The nanobody covers a helical surface on a DUF2470 domain-containing protein from Longimonas sp., where histidines lie among hydrophobic side chains, glutamines and charged residues.

Target sequence: MSFTSAAPRIINHMNEDHADALRLYVRAFSDAVPNGPVRMTGINADTMTLHLASSDTTVRIPFDPPLESADDAHMRLVQMVQEARATLDEQSTSPS

Starting nanobody: QVQLVESGGGLVQPGRSLRLSCAASGYTISNATMAWYRQAPGKQRELVASIDSEGWTAYADSVKGRFTISRDNGKNTVYLQMNSLKPEDTAVYYCNVVYEDYWGQGTQVTVSS

The two are predicted to dock like this:
Amino acid sequence: MSFTSAAPRIINHMNEDHADALRLYVRAFSDAVPNGPVRMTGINADTMTLHLASSDTTVRIPFDPPLESADDAHMRLVQMVQEARATLDEQSTSPS
Amino acid sequence: QVQLVESGGGLVQPGRSLRLSCAASGYTISNATMAWYRQAPGKQRELVASIDSEGWTAYADSVKGRFTISRDNGKNTVYLQMNSLKPEDTAVYYCNVVYEDYWGQGTQVTVSS
């Protein structure tokens, strides 16, 4: 299955069911602060693209290593939410 | 109160099969993405398999073709069918509600000749 054909399904799924995870990715993997809705607007083998509605900005978060398939995207997004939580948990237990 | 209770672990010989179950209470899994993780002694916890609310499954390379994740929303339960078990599969297996970050207590799987 090509990544191009799977991207719309992945985008819709994350936006419809997992909007809170999108906010976690922004907080953990970028310098931006999401003060409102975050939506996925793009995904390819190299990056996911997230739009922050309140500031009308775009954040690109790289995949390292790049994705090899649509199944890799599913696994990677699941794995990255745990990485995001670990990162944010460390920040909450450290002096800011 | 949300609880995830894993069961079905045990001691088995290489090449045998086990089926793990994860029963959820206090949370309805029908719209959730569910995952199985495992952690061997001295290693980091690793993602084994995941299944989304629409039934899309994905697997770690180390278990592809041998393990199958499935869900029964009517029983509020997720399963991991583990075939052709190897000593390298020895670990505590954890059920996880991925995006809500609920975790079970784990069930031990030991594969030893």

All structures here are computed, and every verdict on binding is a prediction drawn from a modeled interface, not a measurement. Each variant is made from and compared with the working design, the best so far. Mutations are always in the nanobody, and numbering is sequential along each chain.

## Variant 1

Problem: In CDR3, E100 grazes target R85, while D101 forms a salt bridge with it and hydrogen-bonds to target Q82. What does E100→S/D101→K do?

Solution: It is predicted to be strongly deleterious, and no reliable pose emerges. Removing two acids and placing lysine near an arginine probably turns attraction into repulsion.

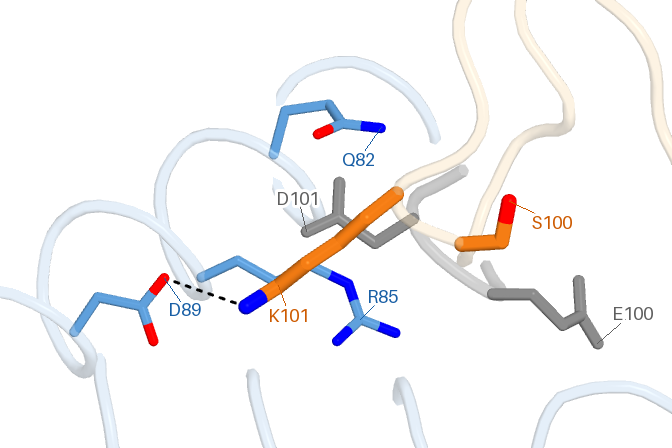
E100→S/D101→K near target Q82, R85 and D89, with old side chains gray, new ones orange and target residues blue. In every panel, a dashed line is a polar contact in that particular model; the text follows the consensus of the predictions, so the two can differ.

## Variant 2

Problem: A32 in CDR1 has no stable contact, while Y99 in CDR3 packs against target M14, H18, A21 and V81 and hydrogen-bonds to R85 through its backbone. How does A32→S/Y99→F fare?

Solution: The pair is predicted to be neutral and is not kept. F99 retains every contact except target M14, suggesting that the tyrosine hydroxyl matters little.

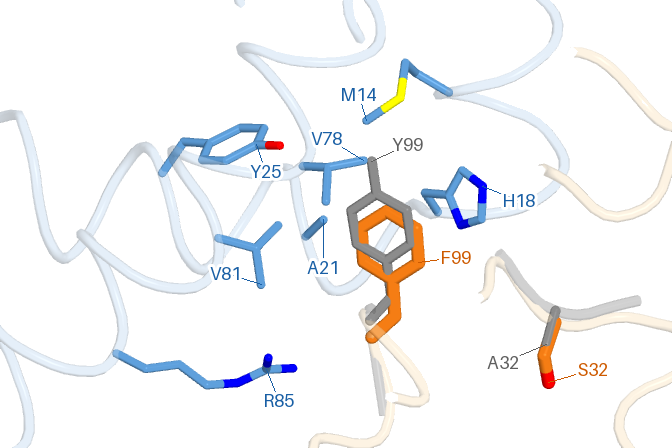
A32→S/Y99→F with target M14, H18, A21, V81 and R85.

## Variant 3

Problem: A58 in CDR2 rests on target H74 and M75, and Y99 on the patch around target H18. What follows from A58→F/Y99→F?

Solution: This is a far poorer predicted binder, with no dependable placement. Since F99 is tolerated in variant 2, crowding at position 58 is the likely cause.

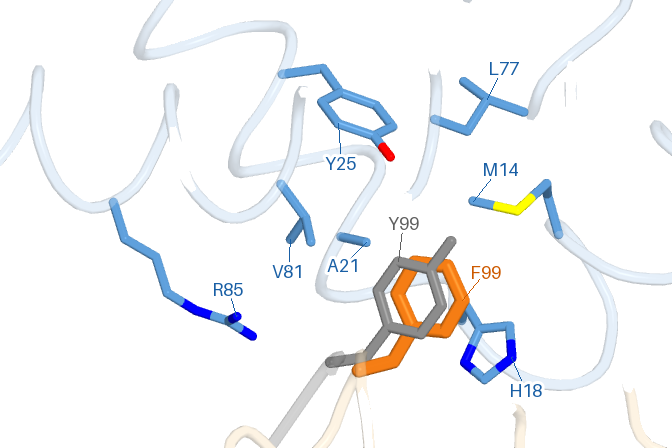
Y99→F among target M14, H18, A21 and V81.

## Variant 4

Problem: T33 in CDR1 hydrogen-bonds to target H18, and S53 in CDR2 skims target H13 and D17. What is the effect of T33→S/S53→R?

Solution: Predicted binding is about the same, so the working design stays. S33 preserves the hydrogen bond, and R53 adds a salt bridge to target D17, perhaps too exposed to water to be worth much.

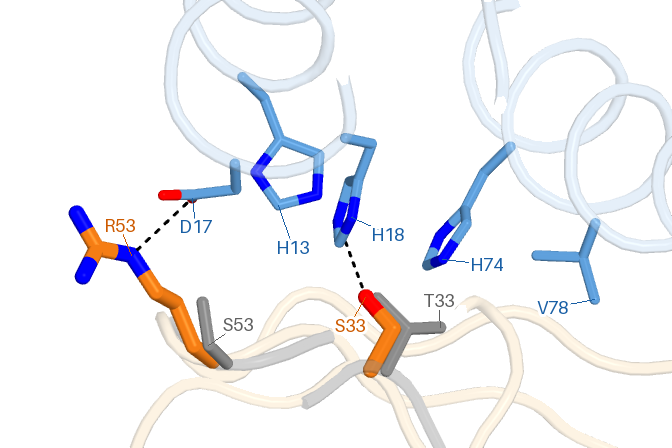
T33→S/S53→R beside target H13, D17 and H18.

## Variant 5

Problem: In CDR2, D52 lies against target H13, and A58 against target H74 and M75. How does D52→I/A58→T compare?

Solution: It is predicted to be deleterious. I52 gains target H74, T58 loses it, and nanobody W56 loses its contacts with target A70 and D71. The branched side chains may displace the loop.

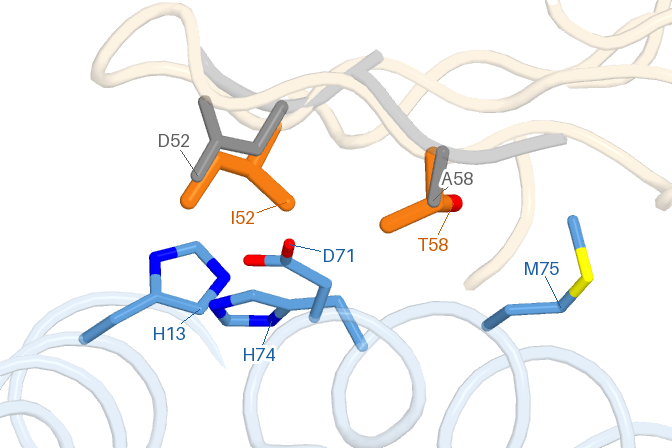
D52→I/A58→T with target H13, D71, H74 and M75.

## Variant 6

Problem: A32 has no lasting partner, while T33 hydrogen-bonds to target H18. What happens with A32→S/T33→A?

Solution: The result is a much poorer predicted binder without a credible pose. Serine is tolerated at each position in earlier variants, which points to the lost hydroxyl at 33.

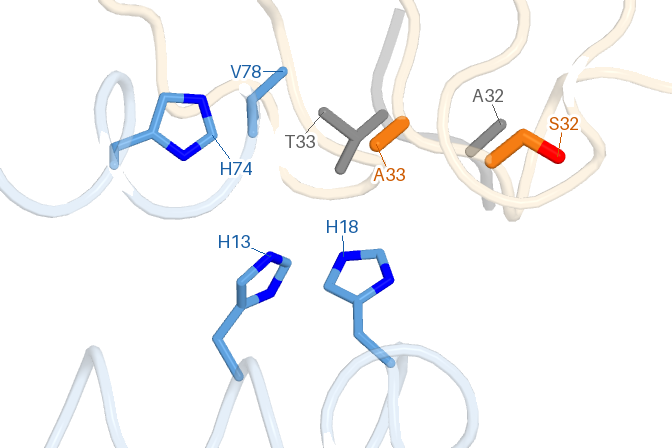
A32→S/T33→A near target H13, H18, H74 and V78.

## Variant 7

Problem: A58 touches target H74 and M75, while V98 in CDR3 meets target V78 and makes a backbone hydrogen bond to R85. What comes of A58→N/V98→Y?

Solution: The mutations are predicted to be highly deleterious, leaving the pose uncertain. Both add bulk, and either could overfill its site.

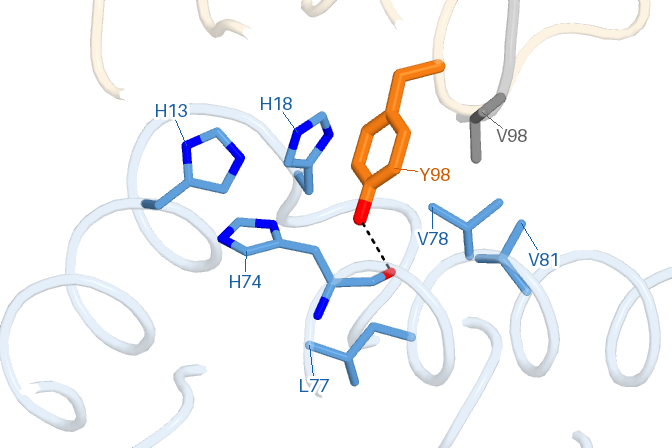
V98→Y among target H18, H74, V78 and V81.

## Variant 8

Problem: Y59 in CDR2 brushes target M75, and D101 engages target Q82 and R85. Does Y59→F/D101→E matter?

Solution: Yes, it gives a poorer predicted binder. E101 keeps the salt bridge but loses target Q82 and approaches the like charge of target D89, so its extra length may be unhelpful. Nanobody W56 also loses its hydrogen bond to target D71.

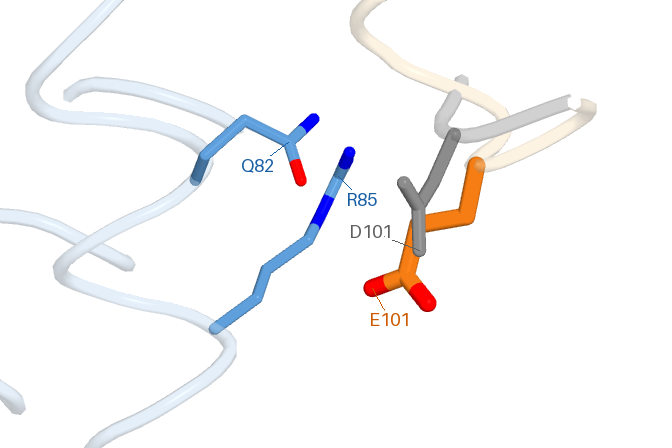
D101→E beside target Q82 and R85.

## Variant 9

Problem: D52 contacts target H13, and the Y99 ring covers target M14, H18, A21 and V81. Where does D52→N/Y99→K lead?

Solution: This pair is predicted to be deleterious. N52 shifts to target H74, which nanobody W56 no longer touches, and K99 keeps only the backbone bond to target R85. Lost packing in either loop could be responsible.

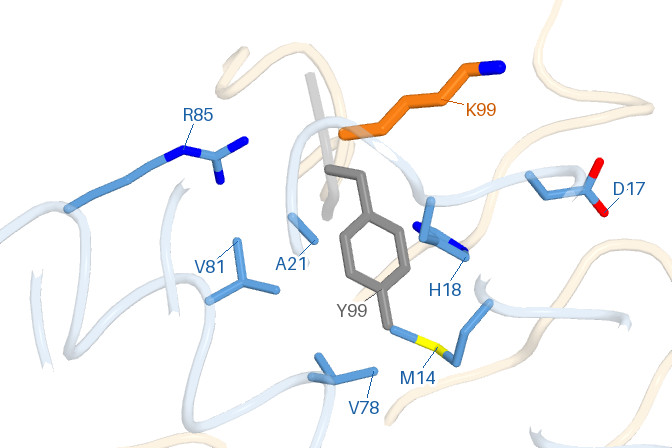
Y99→K with target M14, H18, A21, V81 and R85.

## Variant 10

Problem: S50 in CDR2 sits against target H74 and hydrogen-bonds to it, while Y59 just reaches target M75. What about S50→K/Y59→I?

Solution: A far poorer predicted binder results, and no convincing complex forms. Lysine probably cannot fit where serine meets the histidine, though I59 may contribute.

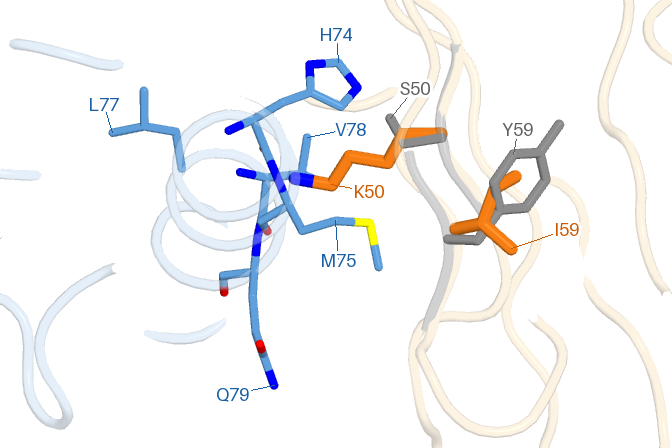
S50→K/Y59→I overlaid on the working design's pose, near target H74 and M75.

## Variant 11

Problem: A32 makes no persistent contact, and T57 in CDR2 only grazes target D71. What does A32→S/T57→A bring?

Solution: It is predicted to be beneficial and becomes the working design. Neither new residue gains a partner, so their contacts do not explain the improvement.

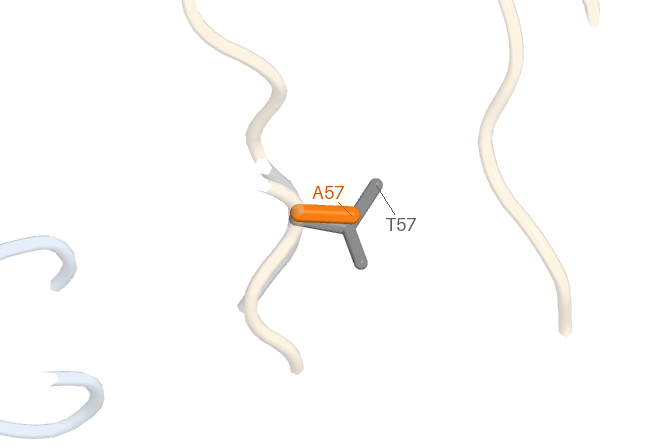
T57→A, with no target residue close enough to draw.

## Variant 12

Problem: Y99 packs against target M14, H18, A21 and V81, while D101 bonds to target Q82 and pairs with the charge of R85. How does Y99→R/D101→N fare?

Solution: This is a better predicted binder, and both mutations are carried forward. R99 keeps only the backbone bond to target R85, while N101 gives up the salt bridge and hydrogen-bonds to both Q82 and R85. The amide may suit that polar pair, but neither mutation is tested alone.

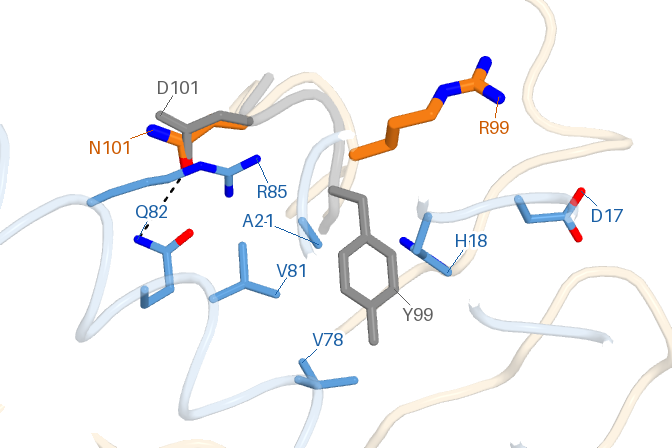
Y99→R/D101→N with target H18, A21, V81, Q82 and R85.

## Variant 13

Problem: A58 now touches target D71, H74 and M75, and V98 nestles against target H18, V78 and V81. What results from A58→F/V98→G?

Solution: The change is predicted to be severely deleterious, with no trustworthy pose. Phenylalanine may crowd the helix, while glycine removes a packing side chain.

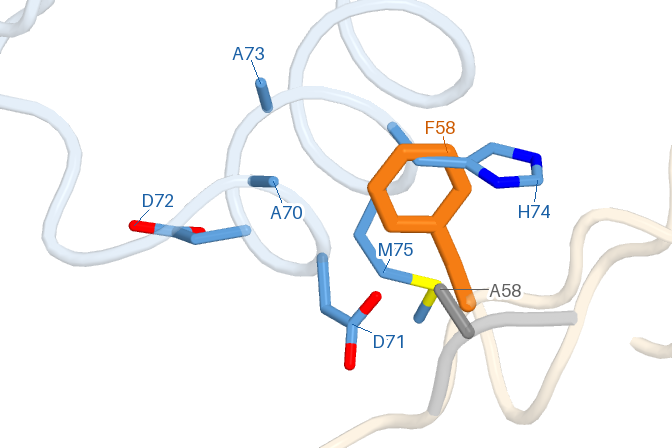
A58→F overlaid on the working design's pose, near target D71, H74 and M75.

## Variant 14

Problem: E54 in CDR2 forms a salt bridge with target R9, and A58 faces target D71, H74 and M75. What does E54→W/A58→Q do?

Solution: It makes a much poorer predicted binder whose placement is unresolved. The lost charge pair, added bulk at 58, or both could explain this.

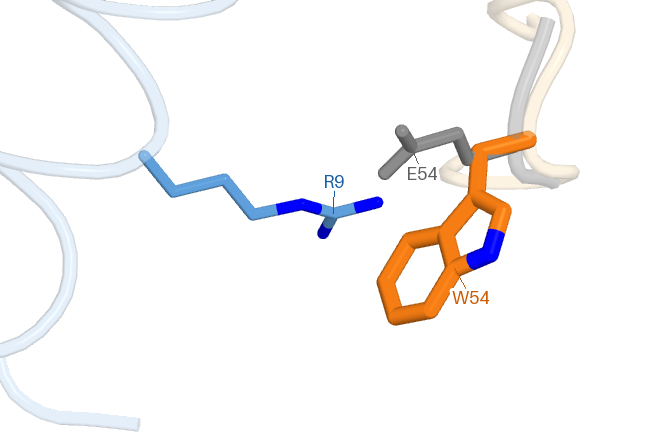
E54→W overlaid on the working design's pose, beside target R9.

## Variant 15

Problem: With E54 still paired to target R9 and A58 against target D71, H74 and M75, how does E54→W/A58→Y compare with the working design?

Solution: It too is predicted to be strongly deleterious and lacks a reliable pose. Every larger residue tried at 58 accompanies a loss, suggesting little room there, although none is tested alone.

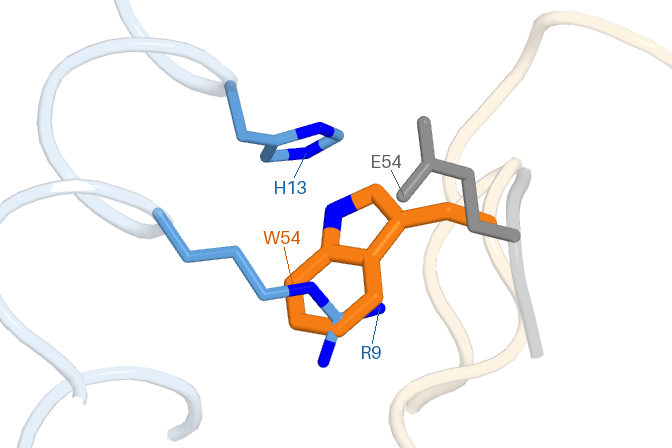
E54→W overlaid on the working design's pose, near target R9 and H13.

## Variant 16

Problem: Y59 lightly touches target M75, and R99 bonds to target R85 only through its backbone. What follows from Y59→F/R99→S?

Solution: The variant is a poorer predicted binder. Those contacts survive, but nanobody T33 loses a hydrogen bond to target H13, and nanobody D52 a salt bridge to target R9, so the effect may be indirect.

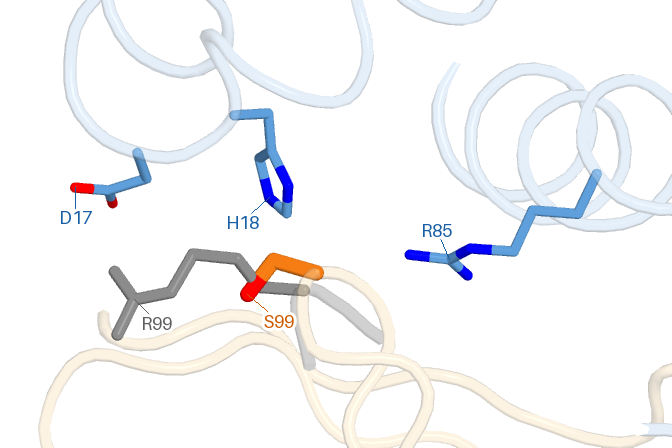
R99→S near target D17, H18 and R85.

## Variant 17

Problem: Target R85 bonds to the backbone of nanobody R99 and scarcely meets nanobody E100. Does R99→K/E100→D change anything?

Solution: It is predicted to be neutral and is not adopted. Charges and local contacts are preserved, which probably explains the tolerance, although nanobody T33 loses its bond to target H13.

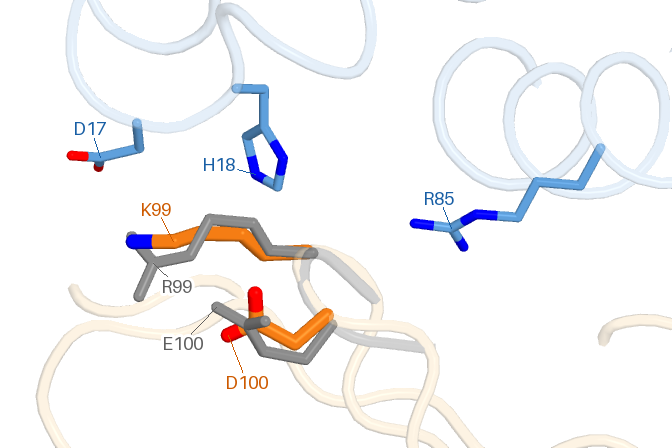
R99→K/E100→D with target D17, H18 and R85.

## Variant 18

Problem: W56 in CDR2 spans target R9, I10, A70 and H74 and hydrogen-bonds to D71, while V98 packs against target H18, V78 and V81. What is the effect of W56→H/V98→E?

Solution: The pair is predicted to be highly deleterious, and no clear pose remains. Histidine probably covers too little surface, and glutamate may bury a charge against valines.

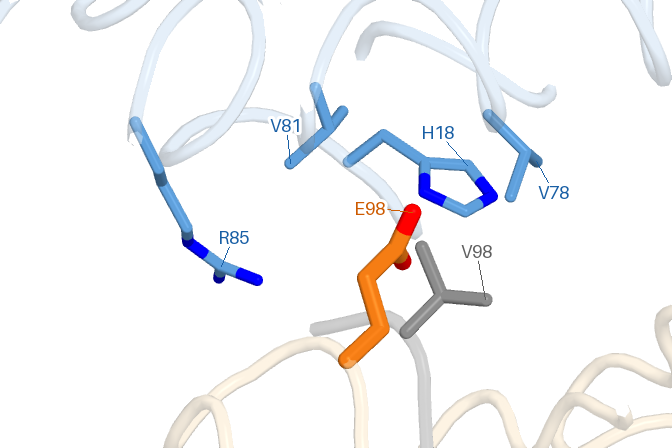
V98→E among target H18, V78, V81 and R85.

## Variant 19

Problem: D52 pairs with target R9 and touches H13, while N101 hydrogen-bonds to target Q82 and R85. What happens with D52→L/N101→R?

Solution: This is a poorer predicted binder. L52 packs against target H13 and H74 but loses the salt bridge. R101 pairs with target D89, yet loses Q82 and sits near the positive R85. These costs seem to outweigh new hydrogen bonds from nanobody N96 and E100.

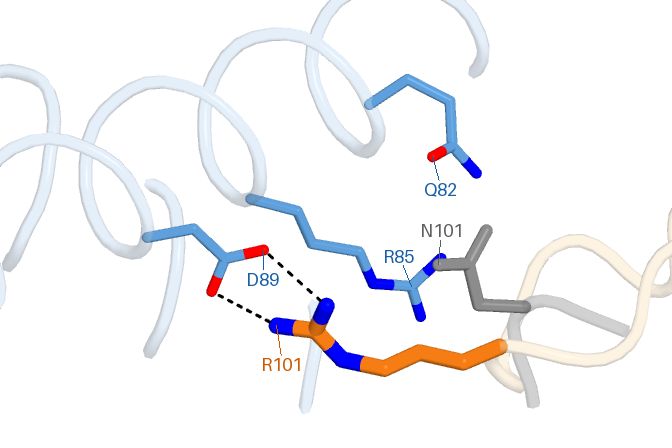
N101→R beside target Q82, R85 and D89.

## What the predictions favor

The best design is variant 12, carrying A32→S/T57→A/Y99→R/D101→N. It is a far better predicted binder than the start, with a confidently modeled interface.

Final sequence: QVQLVESGGGLVQPGRSLRLSCAASGYTISNSTMAWYRQAPGKQRELVASIDSEGWAAYADSVKGRFTISRDNGKNTVYLQMNSLKPEDTAVYYCNVVRENYWGQGTQVTVSS

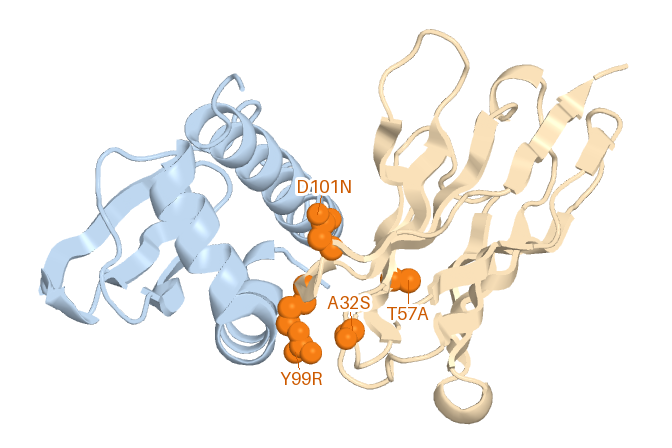
The final complex, with the target pale blue, the nanobody pale orange and side chains that differ from the start as orange spheres.

Because mutations come in pairs, preferences at single positions are inferences. In CDR1 and CDR2, the predictions favor a small hydroxyl side chain at 33 for target H18 and at 50 for target H74, acids at 52 and 54 for target R9, a broad tryptophan at 56 and a compact alanine at 58.

In CDR3, they favor valine at 98 against target V78 and V81, and asparagine at 101 for target Q82 and R85. Position 99 bonds through its backbone and, alongside N101, accepts arginine or lysine. The unmutated framework completes the interface, with L47 on target M75, V78 and Q79, and Y37 and W103 on target Q82.

The predictions argue against added bulk at 50 or 58, stripping the hydroxyl from 33 or 59, removing the acids at 52 and 54, shrinking 56, placing glycine, tyrosine or glutamate at 98, and putting a long charged side chain at 101.